User: My target is a PF09345 domain protein from Leptospira: MSLNNQIFSEDQLQLEVVDGDEILIRWLGKSVQRNPSQFIIPTLSDVMKRGSNQHKAVIWDFRELEYMNSSTITPVIKTLEMIKKGNGKVKLIYNKTKKWQDLSFSALRIFETKDGRIQVIGQ

The starting nanobody is: QVQLVESGGGLVQPGGSLRLSCAASGFTFSEIFMNWVRQPPGKGLEWVSGISSSGSSTTYADSVEGRFTIIRDNDKKMVYLQMTSLKTEDTAVYYCARYVRIIRNGGAKHEGQGTQVTVSS

Where does it sit?

Reply: Its third binding loop pairs backbone to backbone with the target strand carrying Ile7 and Ser9, and other contacts reach target Asp11, Gln12, Gln14, Leu28 and Glu66. Structures and binding outcomes here are computed, not measured. Numbering is sequential along each chain, not an antibody scheme. Each trial changes the parent, the best nanobody so far.

User: What about Val100 to Trp with Ile102 to Phe?

Reply: The original residues make that strand pairing, with Val100 against target Ile7 and Ser9, and Ile102 against target Asn5. Predicted binding is reduced, and no reliable pose emerges. Two bulky rings may crowd the strand.

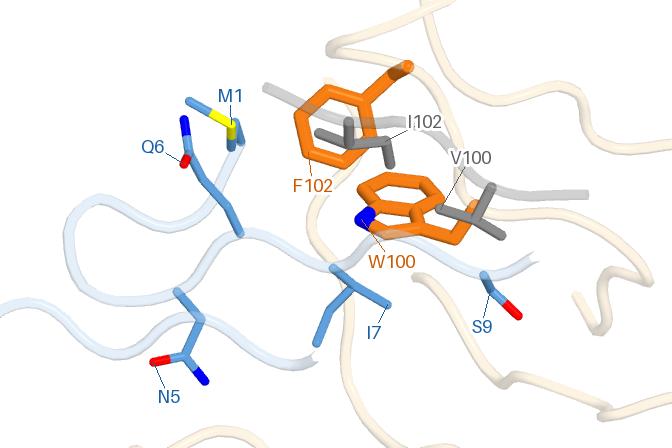
Val100 to Trp and Ile102 to Phe near target Asn5, Ile7 and Ser9, with old side chains gray, new ones orange and target residues blue. These views use one predicted model apiece and draw its polar contacts as dashes; some don't hold up in repeat predictions, and the text doesn't count them.

User: Glu31 to Thr with Phe33 to His?

Reply: Glu31 touches target Gln12. Phe33 rests on target Gln12, Gln14 and Leu28 and shares a backbone hydrogen bond with Asp11. The pair reduces predicted binding, leaving the placement uncertain. The smaller, polar histidine may cover this patch poorly.

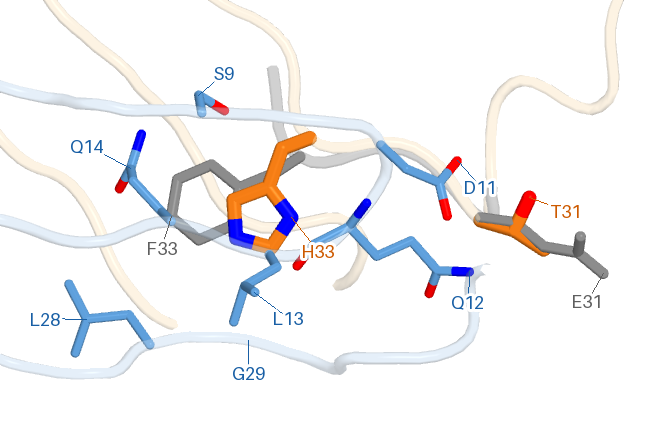
Glu31 to Thr and Phe33 to His near target Gln12, Gln14 and Leu28.

User: Phe33 to Met with Ser56 to His?

Reply: Phe33 covers that patch, and Ser56 hydrogen-bonds to target Glu66. Predicted binding is reduced. There is no trustworthy pose, and either change could be responsible.

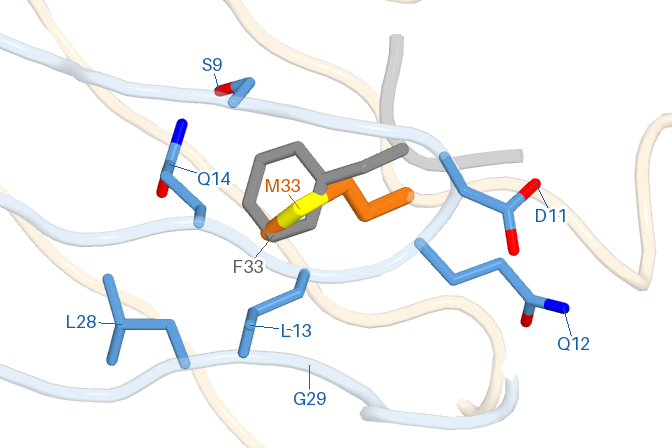
Phe33 to Met near target Gln12, Gln14 and Leu28.

User: Arg101 to Val?

Reply: Arg101 forms a salt bridge with target Glu10 and leans on target Phe39. Valine reduces predicted binding, and its contacts are unresolved. It may lack the reach or charge that suits this spot.

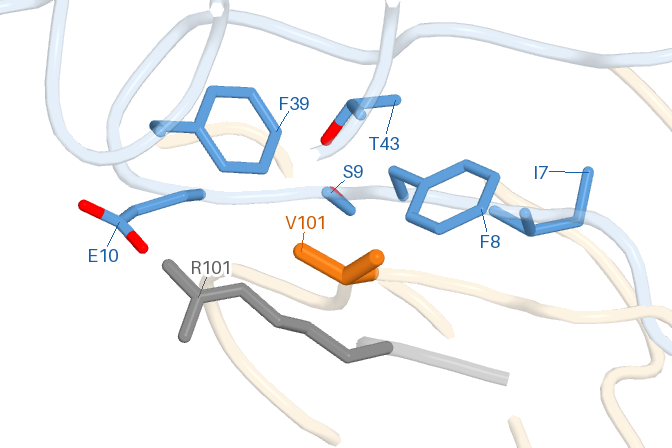
Arg101 to Val, overlaid on the parent's pose, near target Glu10 and Phe39.

User: And Arg101 to Val together with Ile32 to Tyr?

Reply: Ile32 touches target Asp11, next to the Glu10 that Arg101 contacts. Predicted binding is again reduced, without a dependable pose. Losing the arginine could be explanation enough.

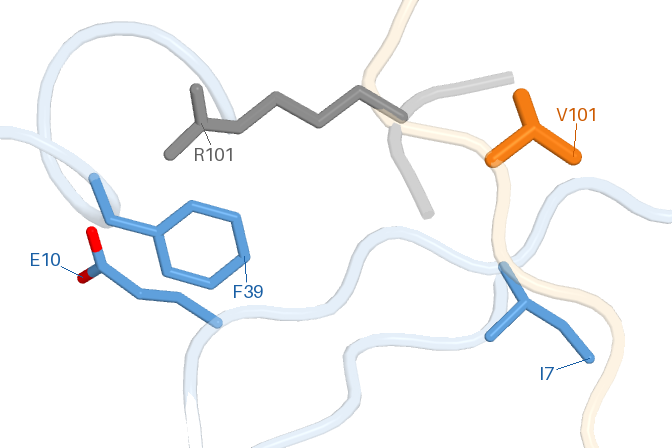
Arg101 to Val near target Ile7, Glu10 and Phe39.

User: Ser57 to Gly with Ile102 to Val?

Reply: Ser57 grazes target Glu66, while Ile102 meets target Asn5 and Ile7. This trial reduces predicted binding and gives no clear placement. Glycine may loosen its loop, or valine may pack less well.

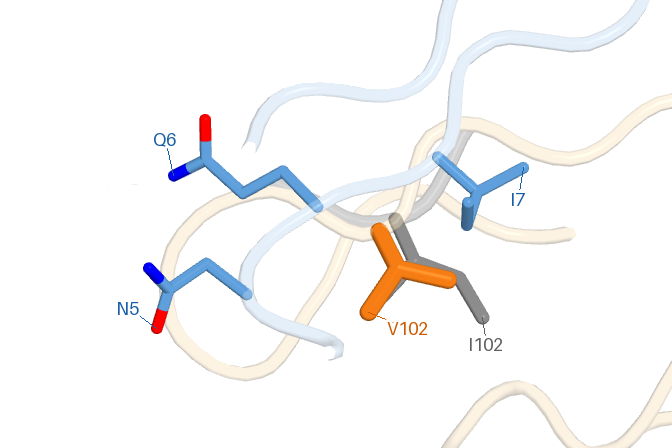
Ile102 to Val near target Asn5, Gln6 and Ile7.

User: Ile102 to Arg alone?

Reply: Ile102 lies against target Asn5, its backbone bonded to target Ile7. Predicted binding is reduced, with the pose in doubt. Isoleucine's shape may suit the paired strand, which fits all three replacements, though only this one is isolated.

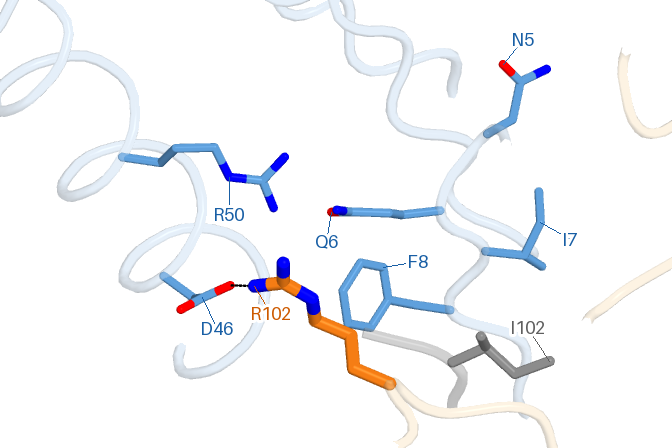
Ile102 to Arg near target Asn5, Ile7, Asp46 and Arg50.

User: Arg104 to Thr?

Reply: Arg104 makes a salt bridge with target Asp19. Predicted binding is essentially unchanged, so the parent stays. Threonine only brushes target Gln6, suggesting that the bridge adds little.

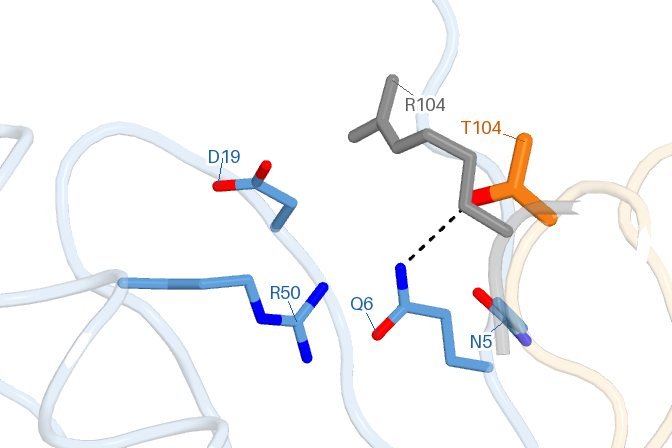
Arg104 to Thr near target Gln6 and Asp19.

User: Thr59 to Gly?

Reply: Thr59 hydrogen-bonds to target Gln14. With glycine, predicted binding is reduced and the pose is unreliable. Removing the side chain may cost contact or loosen the nanobody's own strand.

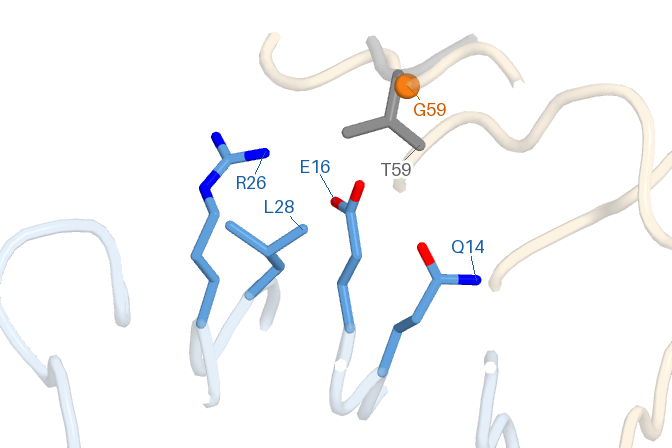
Thr59 to Gly near target Gln14, Glu16 and Leu28.

User: Ser54 to Asn?

Reply: Ser54 just reaches target Glu66. Predicted binding stays about the same, and the starting design remains the parent. Asparagine gains a hydrogen bond to Glu66, perhaps worth no more than the bonds to water it replaces.

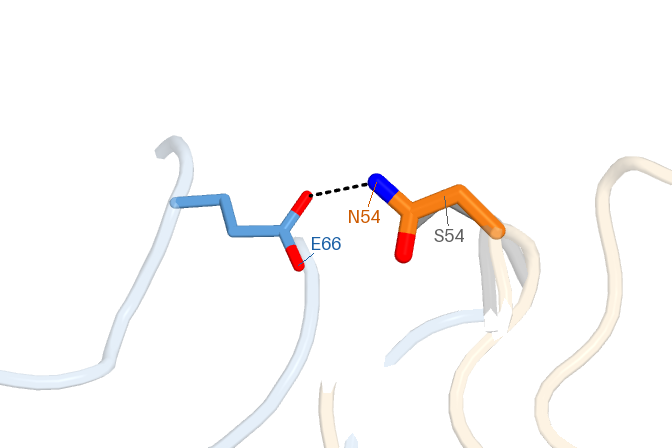
Ser54 to Asn near target Glu66.

User: Ile32 to Arg with Ser57 to Thr?

Reply: Ile32 rests on target Asp11, and Ser57 skims target Glu66. Predicted binding is improved, making this the new parent. Arg32 adds a salt bridge to Asp11, and Thr57 settles against target Leu28, so charge matching, nonpolar packing or both may help.

Elsewhere, nanobody Trp47, Ser52 and Arg101 gain contacts with target Glu16, Glu66 and Phe8, respectively. Thr59 loses its hydrogen bond and Arg101 its salt bridge, so those bonds alone may not explain the earlier results.

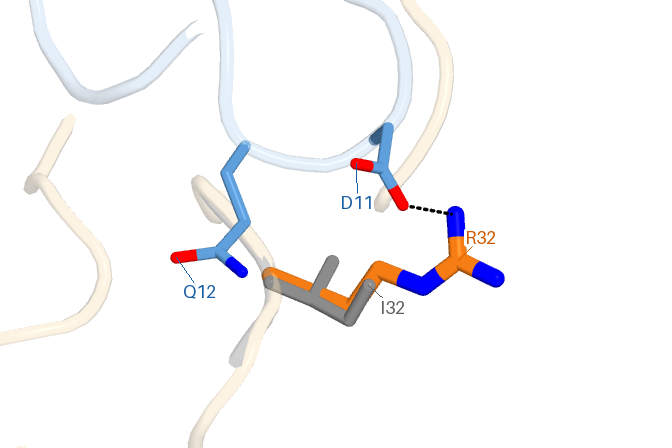
Ile32 to Arg near target Asp11 and Gln12.

User: Ser56 to Ile with Tyr99 to Ser?

Reply: Ser56 hydrogen-bonds to target Glu66, and Tyr99 lies against target Glu10. The pair improves predicted binding, and both changes carry forward. Each new residue makes only slight contact, and Arg32 loses its salt bridge, but nanobody Ser54 and Thr57 now hydrogen-bond to Glu66. The benefit may come from how their neighbors settle.

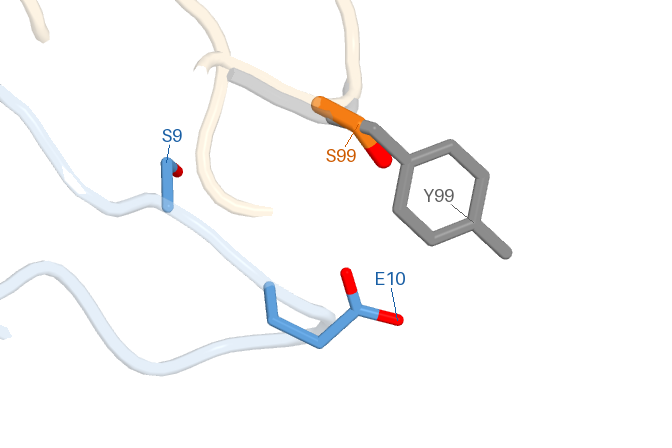
Tyr99 to Ser near target Ser9 and Glu10.

User: Phe33 to Glu with Ser52 to Arg?

Reply: Phe33 now covers target Gln12, Gln14, Leu28 and Gly29, and Ser52 hydrogen-bonds to target Glu66. Predicted binding is greatly reduced, with no credible pose. Burying a charge in place of the ring is probably costly, and arginine may not fit serine's space.

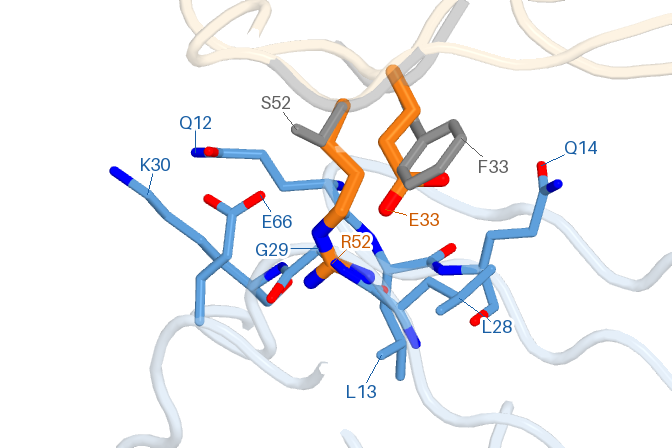
Phe33 to Glu and Ser52 to Arg, overlaid on the parent's pose, near target Gln14, Leu28 and Glu66.

User: Glu31 to Arg with Phe33 to Ile?

Reply: Glu31 touches target Gln12, part of the patch under Phe33. Predicted binding is reduced, and the nanobody shifts. Arg31 makes little contact. Ile33 keeps the backbone bond and meets target Gln12 and Leu13, but no longer covers Gln14, Leu28 or Gly29. Salt bridges to target Glu10 appear, while hydrogen bonds to target Gln12, Gln14 and Glu66 vanish. The flat ring may be what seats this region.

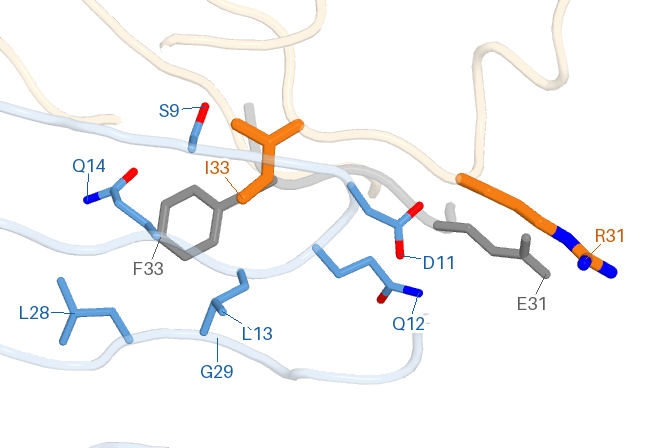
Glu31 to Arg and Phe33 to Ile near target Gln12, Leu13 and Leu28.

User: Ser99 to Thr with Arg104 to Val?

Reply: Ser99 grazes target Ser9 and Glu10. Arg104 pairs with target Asp19 but sits near target Arg50. Predicted binding is about unchanged, so neither change is kept. Thr99 makes the same light contacts, and Val104 skims target Gln6. Repulsion from Arg50 may offset the parent's salt bridge.

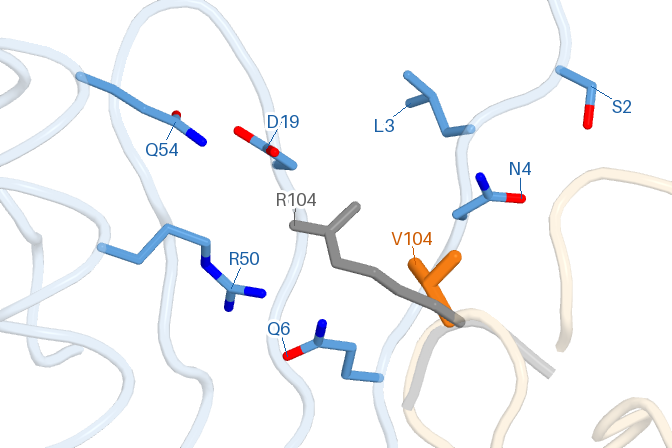
Arg104 to Val near target Gln6, Asp19 and Arg50.

User: Ile103 to Thr?

Reply: Ile103 sits against target Phe8. Predicted binding is greatly improved, and this becomes the parent. Threonine keeps that contact, nanobody Arg104 now leans on target Gln6, and some contacts with target Ser9 are lost. A smaller, more polar residue may suit this spot, but the contacts do not explain so large a gain.

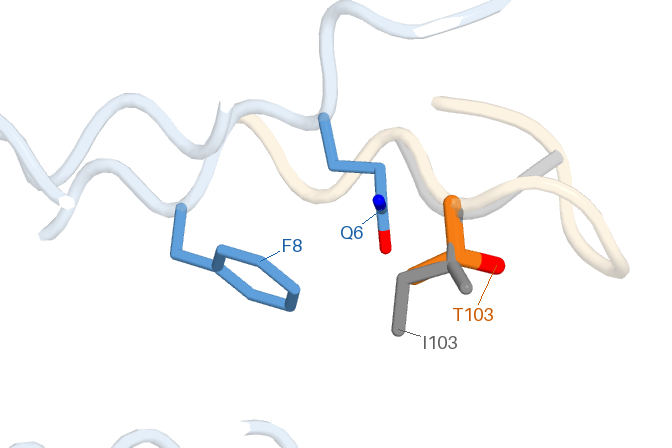
Ile103 to Thr near target Gln6 and Phe8.

User: Glu31 to Lys?

Reply: Glu31 now only brushes target Asp11 and Gln12. Reversing its charge leaves predicted binding much the same, so the parent stays. Lysine rests on Gln12, and charge here seems to matter little.

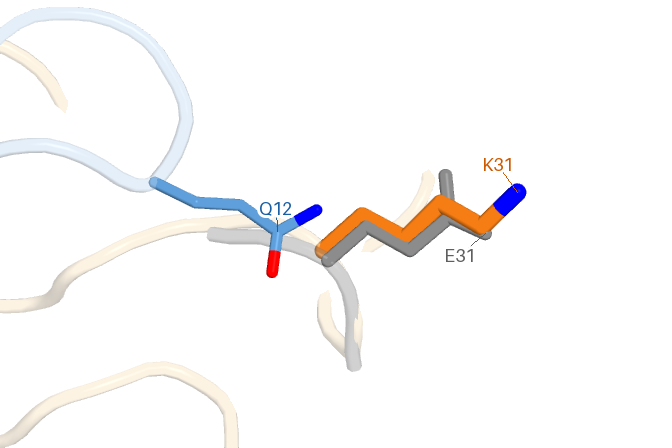
Glu31 to Lys near target Gln12.

User: Which design is best overall?

Reply: The one carrying Ile32 to Arg, Ser56 to Ile, Ser57 to Thr, Tyr99 to Ser and Ile103 to Thr. Its interface is modeled with confidence, and predicted binding is greatly improved over the start.

Its sequence is: QVQLVESGGGLVQPGGSLRLSCAASGFTFSERFMNWVRQPPGKGLEWVSGISSSGITTTYADSVEGRFTIIRDNDKKMVYLQMTSLKTEDTAVYYCARSVRITRNGGAKHEGQGTQVTVSS

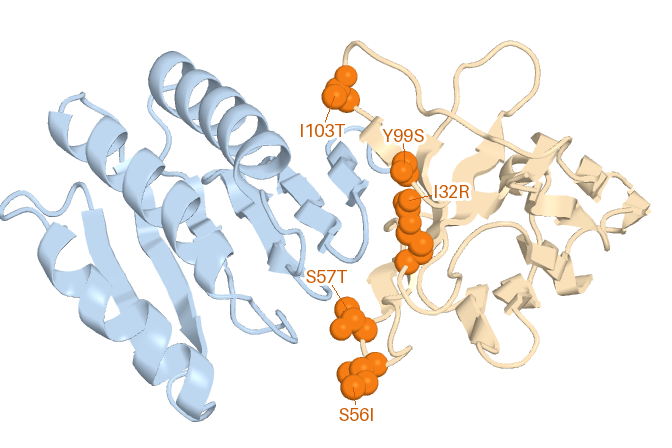
The final complex, with the target pale blue, the nanobody pale orange and side chains that differ from the start as orange spheres.

User: What does this target want from a binder?

Reply: The predictions favor backbone pairing with target Ile7 and Ser9 through the nanobody's beta-branched Val100 and Ile102, with long Arg101 and small, polar Thr103 against target Phe8. They also favor the Phe33 ring over target Gln12, Gln14, Leu28 and Gly29, although that position is never changed alone.

In the best model, small hydroxyl side chains at nanobody positions 52, 54 and 57 hydrogen-bond to target Glu66, Arg32 lies against target Asp11, and Thr59 meets target Glu16 and Leu28. Nanobody positions 31 and 104 appear tolerant.

The predictions argue against replacing Phe33, shortening Arg101 to valine, putting glycine at 59 or arginine at 102, or placing large rings at both 100 and 102.